Q: The target is an acylphosphatase from Eubacteriales, and the binder is a nanobody.

Target sequence: MNRYFIKVYGRVQGVGFRFNTEYLADHFSLTGWVKNCDDGTVEIEAQGQEDDIEAFKIKIQQGNRFIKVKDVYLKKIDVLYEEKSFRIIY

Starting nanobody: ELQLVESGGGLVQAGGSLTVSCAASGRTSDIIKMGWSRQAPGKERELVAVITKYGIIAYADTVKGRFTISRDNAKNTLYLQMNSLKPEDTAMYYCAAVLADNVNAYYWGQGTQVTVSG

Predicted structure:
């Protein structure tokens, strides 16, 4: 069980990225949150098994026709023991 | 109880191809994800590929375009087709699965050795 802070750079706001992130987090059994930041980036905290987090990282960077991930910053952080869902924060 | 048995490993020359298989038995209807990881001597285990029951597939960058994961549900068998093999692909390859009733518990096989020479 590991938790990561993830900061995502690129064309990632207003293009469905947060909804795509929530969808992938659910499929990889992750808990945490995703939000848009005032600087145009998206921030994520994601928690789960290391292999699930790795698969999630791969898929969110892949993007689509509208989502263009330019760069990603990751930092391992302390786990939360009572988190049960993945949420979009507004 | 879910059991996973890998097979198909062996010695192959660089540039060659090999398919490894993972036969699942027991609680196979409860599987929500299956995948392959590998461990080379002196290195940490790394994810190779994963497939979910809804068809979401992820590949590690080191194998993307060369390896293909697939699942035959009728045979409860997971495959990894490995093409354009490199000496860096030499590792013990482990099958993994996750069941719906405990998403934090991975089931692992005992592994199959793949050795790429040349």

Where do they meet?

A: At two helical stretches of the target, with nearby loop residues such as S29 and Q49. One stretch presents Y23, L24, H27 and F28; the other, acidic D51, D52 and E54, then A55, I58 and K59. Numbering is sequential along each chain, with no antibody scheme. All structures and outcomes here are computed predictions, unverified by measurement.

Q: Call the best design so far the template. Would V103→T, in the binder's CDR3, hurt its grip?

A: Yes, it is predicted to weaken binding. V103 rests against target S29, while threonine makes no steady contact. The two are similar in size, so replacing a methyl with a hydroxyl probably removes useful nonpolar surface.

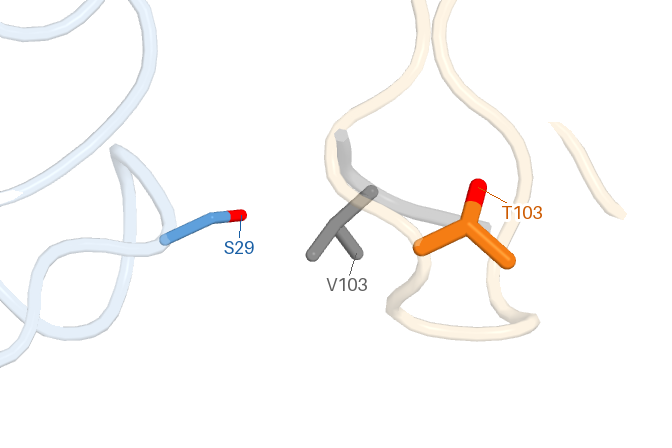
V103→T beside target S29, with the old side chain gray, the new one orange and target residues blue. Dashes in these pictures mark polar contacts in a single prediction; the description keeps to bonds found in a majority of the models.

Q: What would you anticipate from Y106→Q, also in CDR3?

A: A decline in predicted binding. The tyrosine lies against target Q49 and D51 and hydrogen-bonds to D52. Glutamine only grazes D51, apparently too little to replace those contacts.

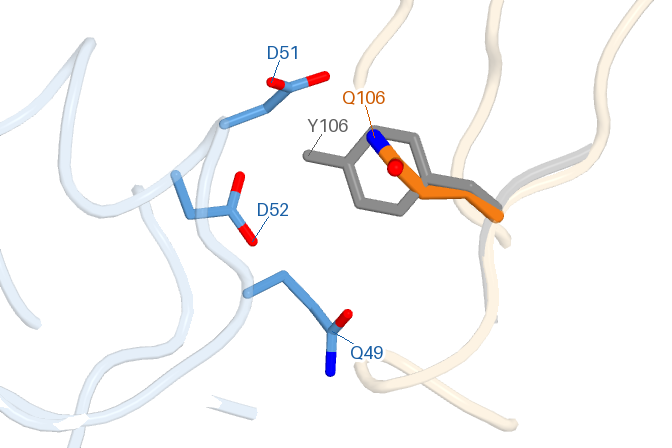
Y106→Q with target Q49, D51 and D52.

Q: Is binding preserved in the Y106→R mutant?

A: Preserved and improved, by prediction, so this becomes the template. Arginine trades the tyrosine's packing and hydrogen bond for salt bridges to target D51 and D52. Its broad, positively charged tip seems well suited to the neighbouring acids.

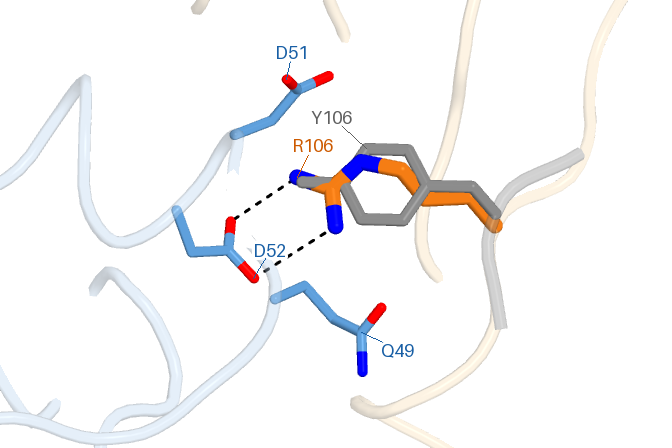
Y106→R with target Q49, D51 and D52.

Q: Better, worse or a tie for V103→L?

A: Far worse, as modelled. Leucine touches target S29 as valine does, but binder R106 loses its salt bridge to D51. The larger side chain may shift CDR3. Together with threonine, this suggests that both shape and polarity matter here.

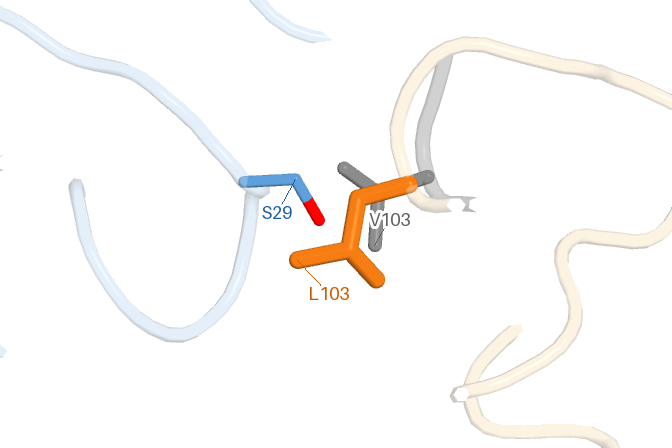
V103→L beside target S29.

Q: How does A58→F, in CDR2, rank against the template?

A: Far below it in predicted binding. The alanine sits against target A55 and K59, and with phenylalanine the nanobody cannot be placed reliably. A ring probably overfills the space a methyl occupies.

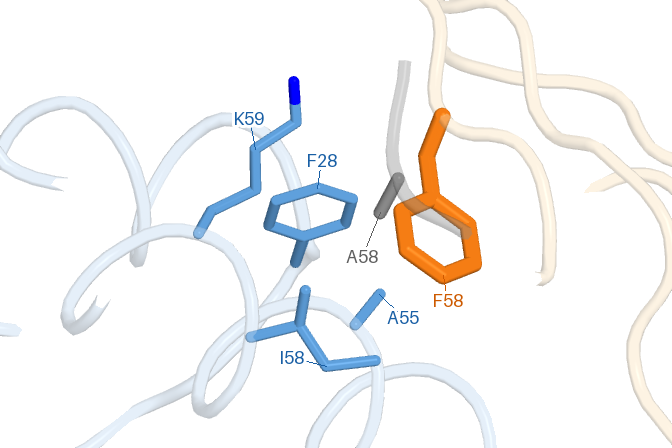
A58→F with target F28, A55, I58 and K59.

Q: Would I56→L, in the same loop, hurt the binder's grip?

A: No, binding is expected to hold steady. Leucine keeps the contacts with target L24, H27, F28 and K59, dropping only Y23. This patch seems to accept either hydrophobic shape. The template retains isoleucine.

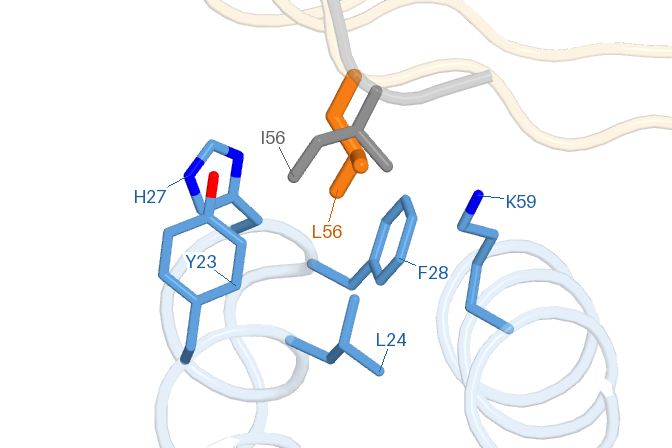
I56→L with target Y23, L24, H27, F28 and K59.

Q: What outcome would you expect from K33→W, in CDR1?

A: A steep predicted decline. The lysine lies against target F28, hydrogen-bonds to its backbone and to S29, and forms a salt bridge with D52. Tryptophan yields no dependable bound arrangement, plausibly because it removes the charge and adds rigid bulk.

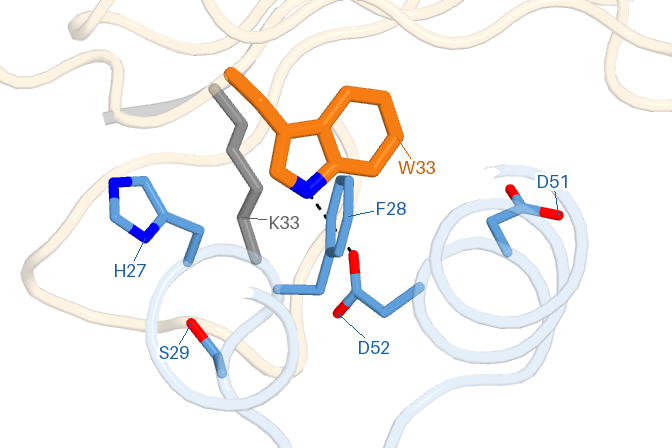
K33→W with target H27, F28, S29, D51 and D52.

Q: Does the R106→K mutant preserve binding?

A: No, computed binding is greatly reduced. Arginine bridges to both target D51 and D52, lysine only to D51. Elsewhere, binder R45 loses its salt bridge to D51, K33 its hydrogen bond to the F28 backbone, and N104 its backbone hydrogen bond to Q49. Charge alone seems insufficient without arginine's reach and forked tip.

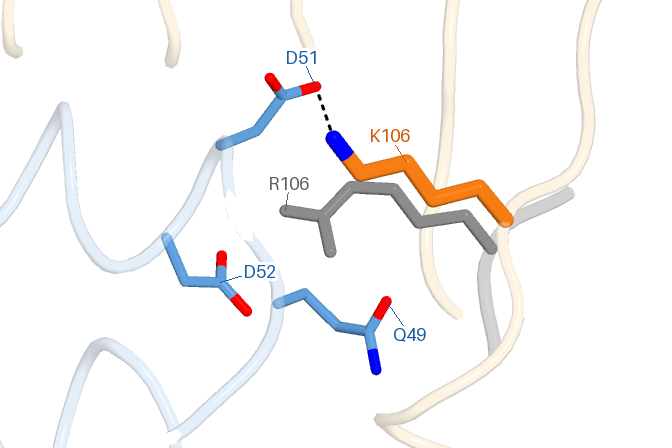
R106→K with target Q49, D51 and D52.

Q: How would you tag A58→Y: better, worse or tie?

A: Far worse, by prediction. Alanine's fit against target A55 and K59 gives way to a complex too uncertain to interpret. As with phenylalanine, crowding is the likely cause.

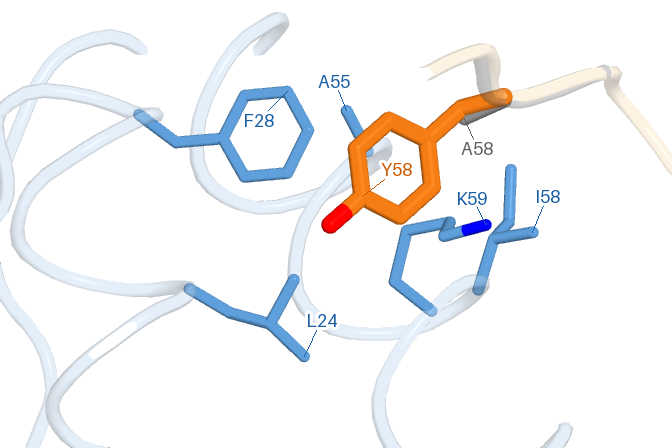
A58→Y, laid onto the template's pose, with target L24, F28, A55, I58 and K59.

Q: Where does V50→E, in CDR2, stand against the template?

A: Far below it in modelled binding. Valine only brushes target F28 and A55, yet the mutant has no convincing placement. Glutamate would bring negative charge near target D51 and D52, and might be partly buried as well.

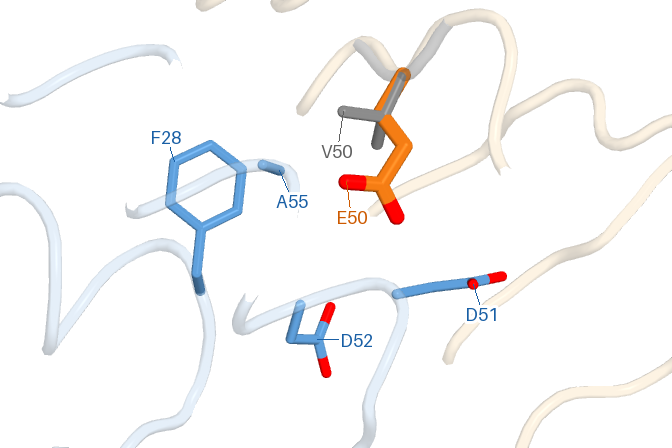
V50→E, laid onto the template's pose, with target F28, D51, D52 and A55.

Q: Would I57→W, in CDR2, loosen the binder's hold?

A: Yes, it is predicted to weaken it sharply. The backbone hydrogen bond to target K59 survives, but binder T52 loses contact with F28, and binder A58 with A55. The edited residue's own contacts don't explain this; its bulk may displace the loop.

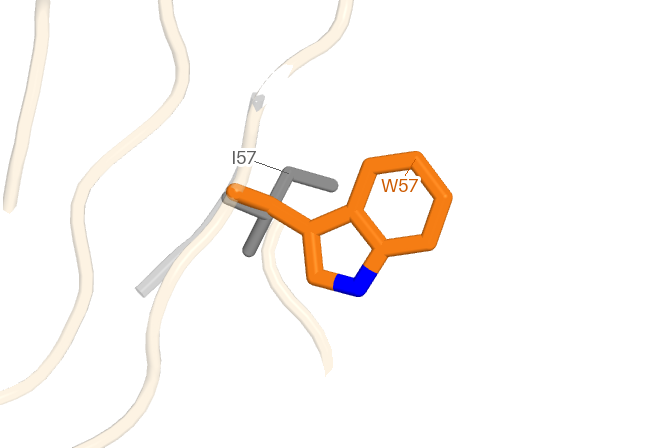
I57→W, with no target residue near enough to be drawn.

Q: What would you anticipate for R106→H?

A: A large drop in computed binding. The salt bridges to target D51 and D52 vanish, leaving a contact with Q49. Histidine is shorter and mostly neutral, so it probably cannot engage the acids as arginine does.

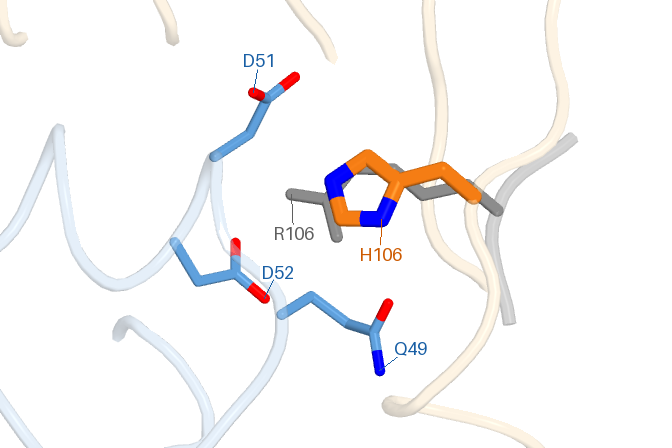
R106→H with target Q49, D51 and D52.

Q: Is binding maintained with K33→Y?

A: No, it is predicted to fall steeply. Lysine's links to target F28, S29 and D52 give way to an uncertain binding geometry. Like tryptophan, tyrosine can donate a hydrogen bond, but that seems no substitute for a flexible, positive side chain.

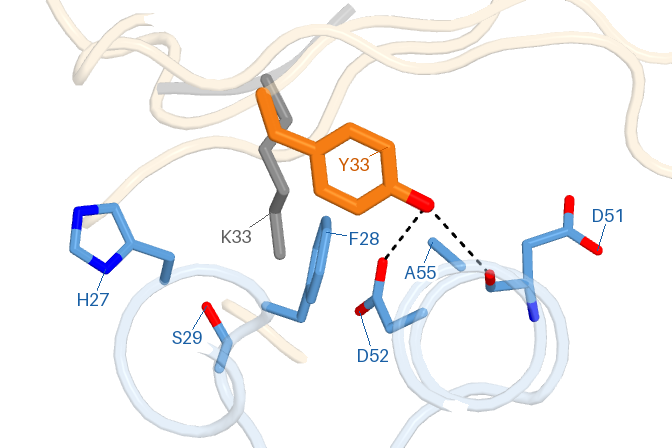
K33→Y with target H27, F28, S29, D51, D52 and A55.

Q: Is Y54→A, in CDR2, better, worse or a tie?

A: Better, as modelled, and it joins R106 in the template. Tyrosine leans on target H27, which alanine hardly reaches, but binder R106 gains a hydrogen bond to Q49. Removing the ring may let the nanobody settle more favorably.

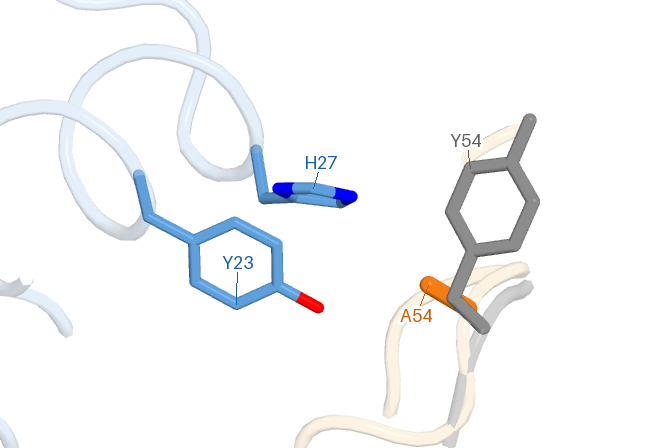
Y54→A with target Y23 and H27.

Q: How should K33→R rank against that template?

A: Above it in predicted binding, so the edit is kept. Arginine retains lysine's interactions with target F28, S29 and D52 and adds a hydrogen bond to the H27 backbone. Its extra donors probably let it reach more backbone oxygens while still pairing with the acid.

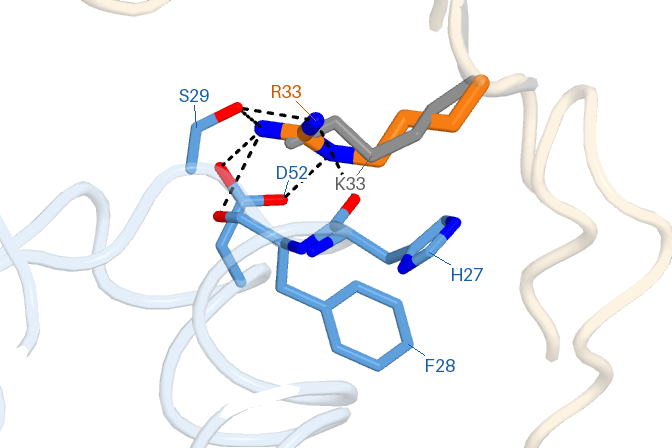
K33→R with target H27, F28, S29 and D52.

Q: Would R33→F hurt the binder's grip?

A: Yes, it is expected to weaken it severely. Phenylalanine's side chain can supply neither the hydrogen bonds to target H27, F28 and S29 nor the salt bridge to D52. No trustworthy complex emerges, as with the other aromatics here.

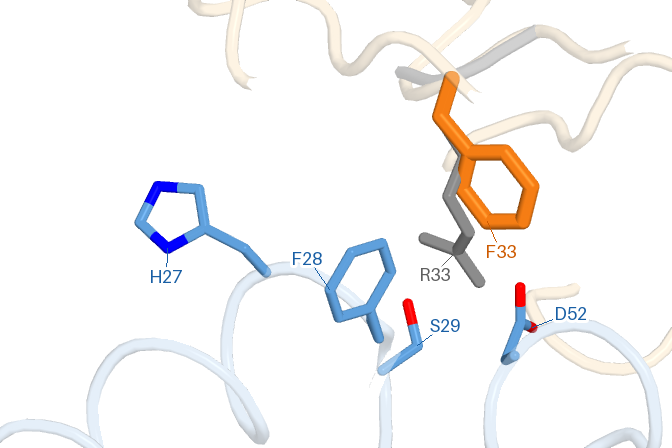
R33→F, laid onto the template's pose, with target H27, F28, S29 and D52.

Q: Which design is best overall?

A: The one carrying Y106→R, Y54→A and K33→R. Its predicted binding is far better than the start's, and its interface is modelled with confidence.

Final nanobody: ELQLVESGGGLVQAGGSLTVSCAASGRTSDIIRMGWSRQAPGKERELVAVITKAGIIAYADTVKGRFTISRDNAKNTLYLQMNSLKPEDTAMYYCAAVLADNVNARYWGQGTQVTVSG

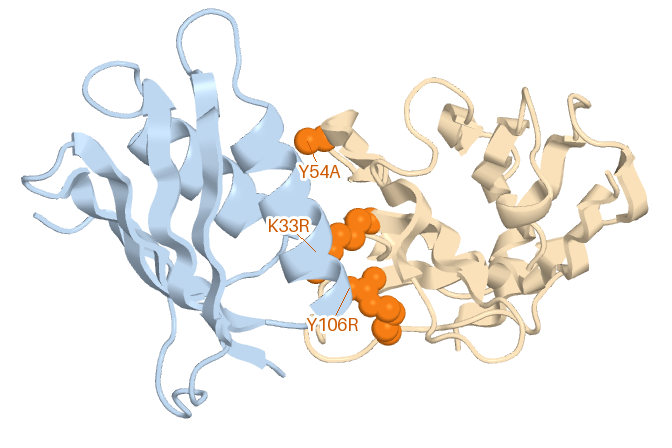
The whole final complex, target pale blue and binder pale orange, with side chains that differ from the start as orange spheres.

Q: What does this target want from a binder?

A: The predictions favor arginines facing its acidic patch. In the final design, binder R33 pairs with target D52 and hydrogen-bonds to S29 and the H27 and F28 backbones. R106 engages D52 and Q49, though no longer D51, which pairs with framework R45.

They also favor close nonpolar packing: isoleucine or leucine at binder position 56 over target L24, H27 and F28, alanine at 58 against A55, I58 and K59, and valine at 103 beside S29. Alanine outranks tyrosine at 54. Binder L47 and T52 add packing, though neither they nor R45 are varied here, and the I57 backbone bonds to target K59.

The predictions disfavor aromatics at binder positions 33 and 58, tryptophan at 57, glutamate at 50, threonine or leucine at 103, and glutamine, histidine or even lysine at 106.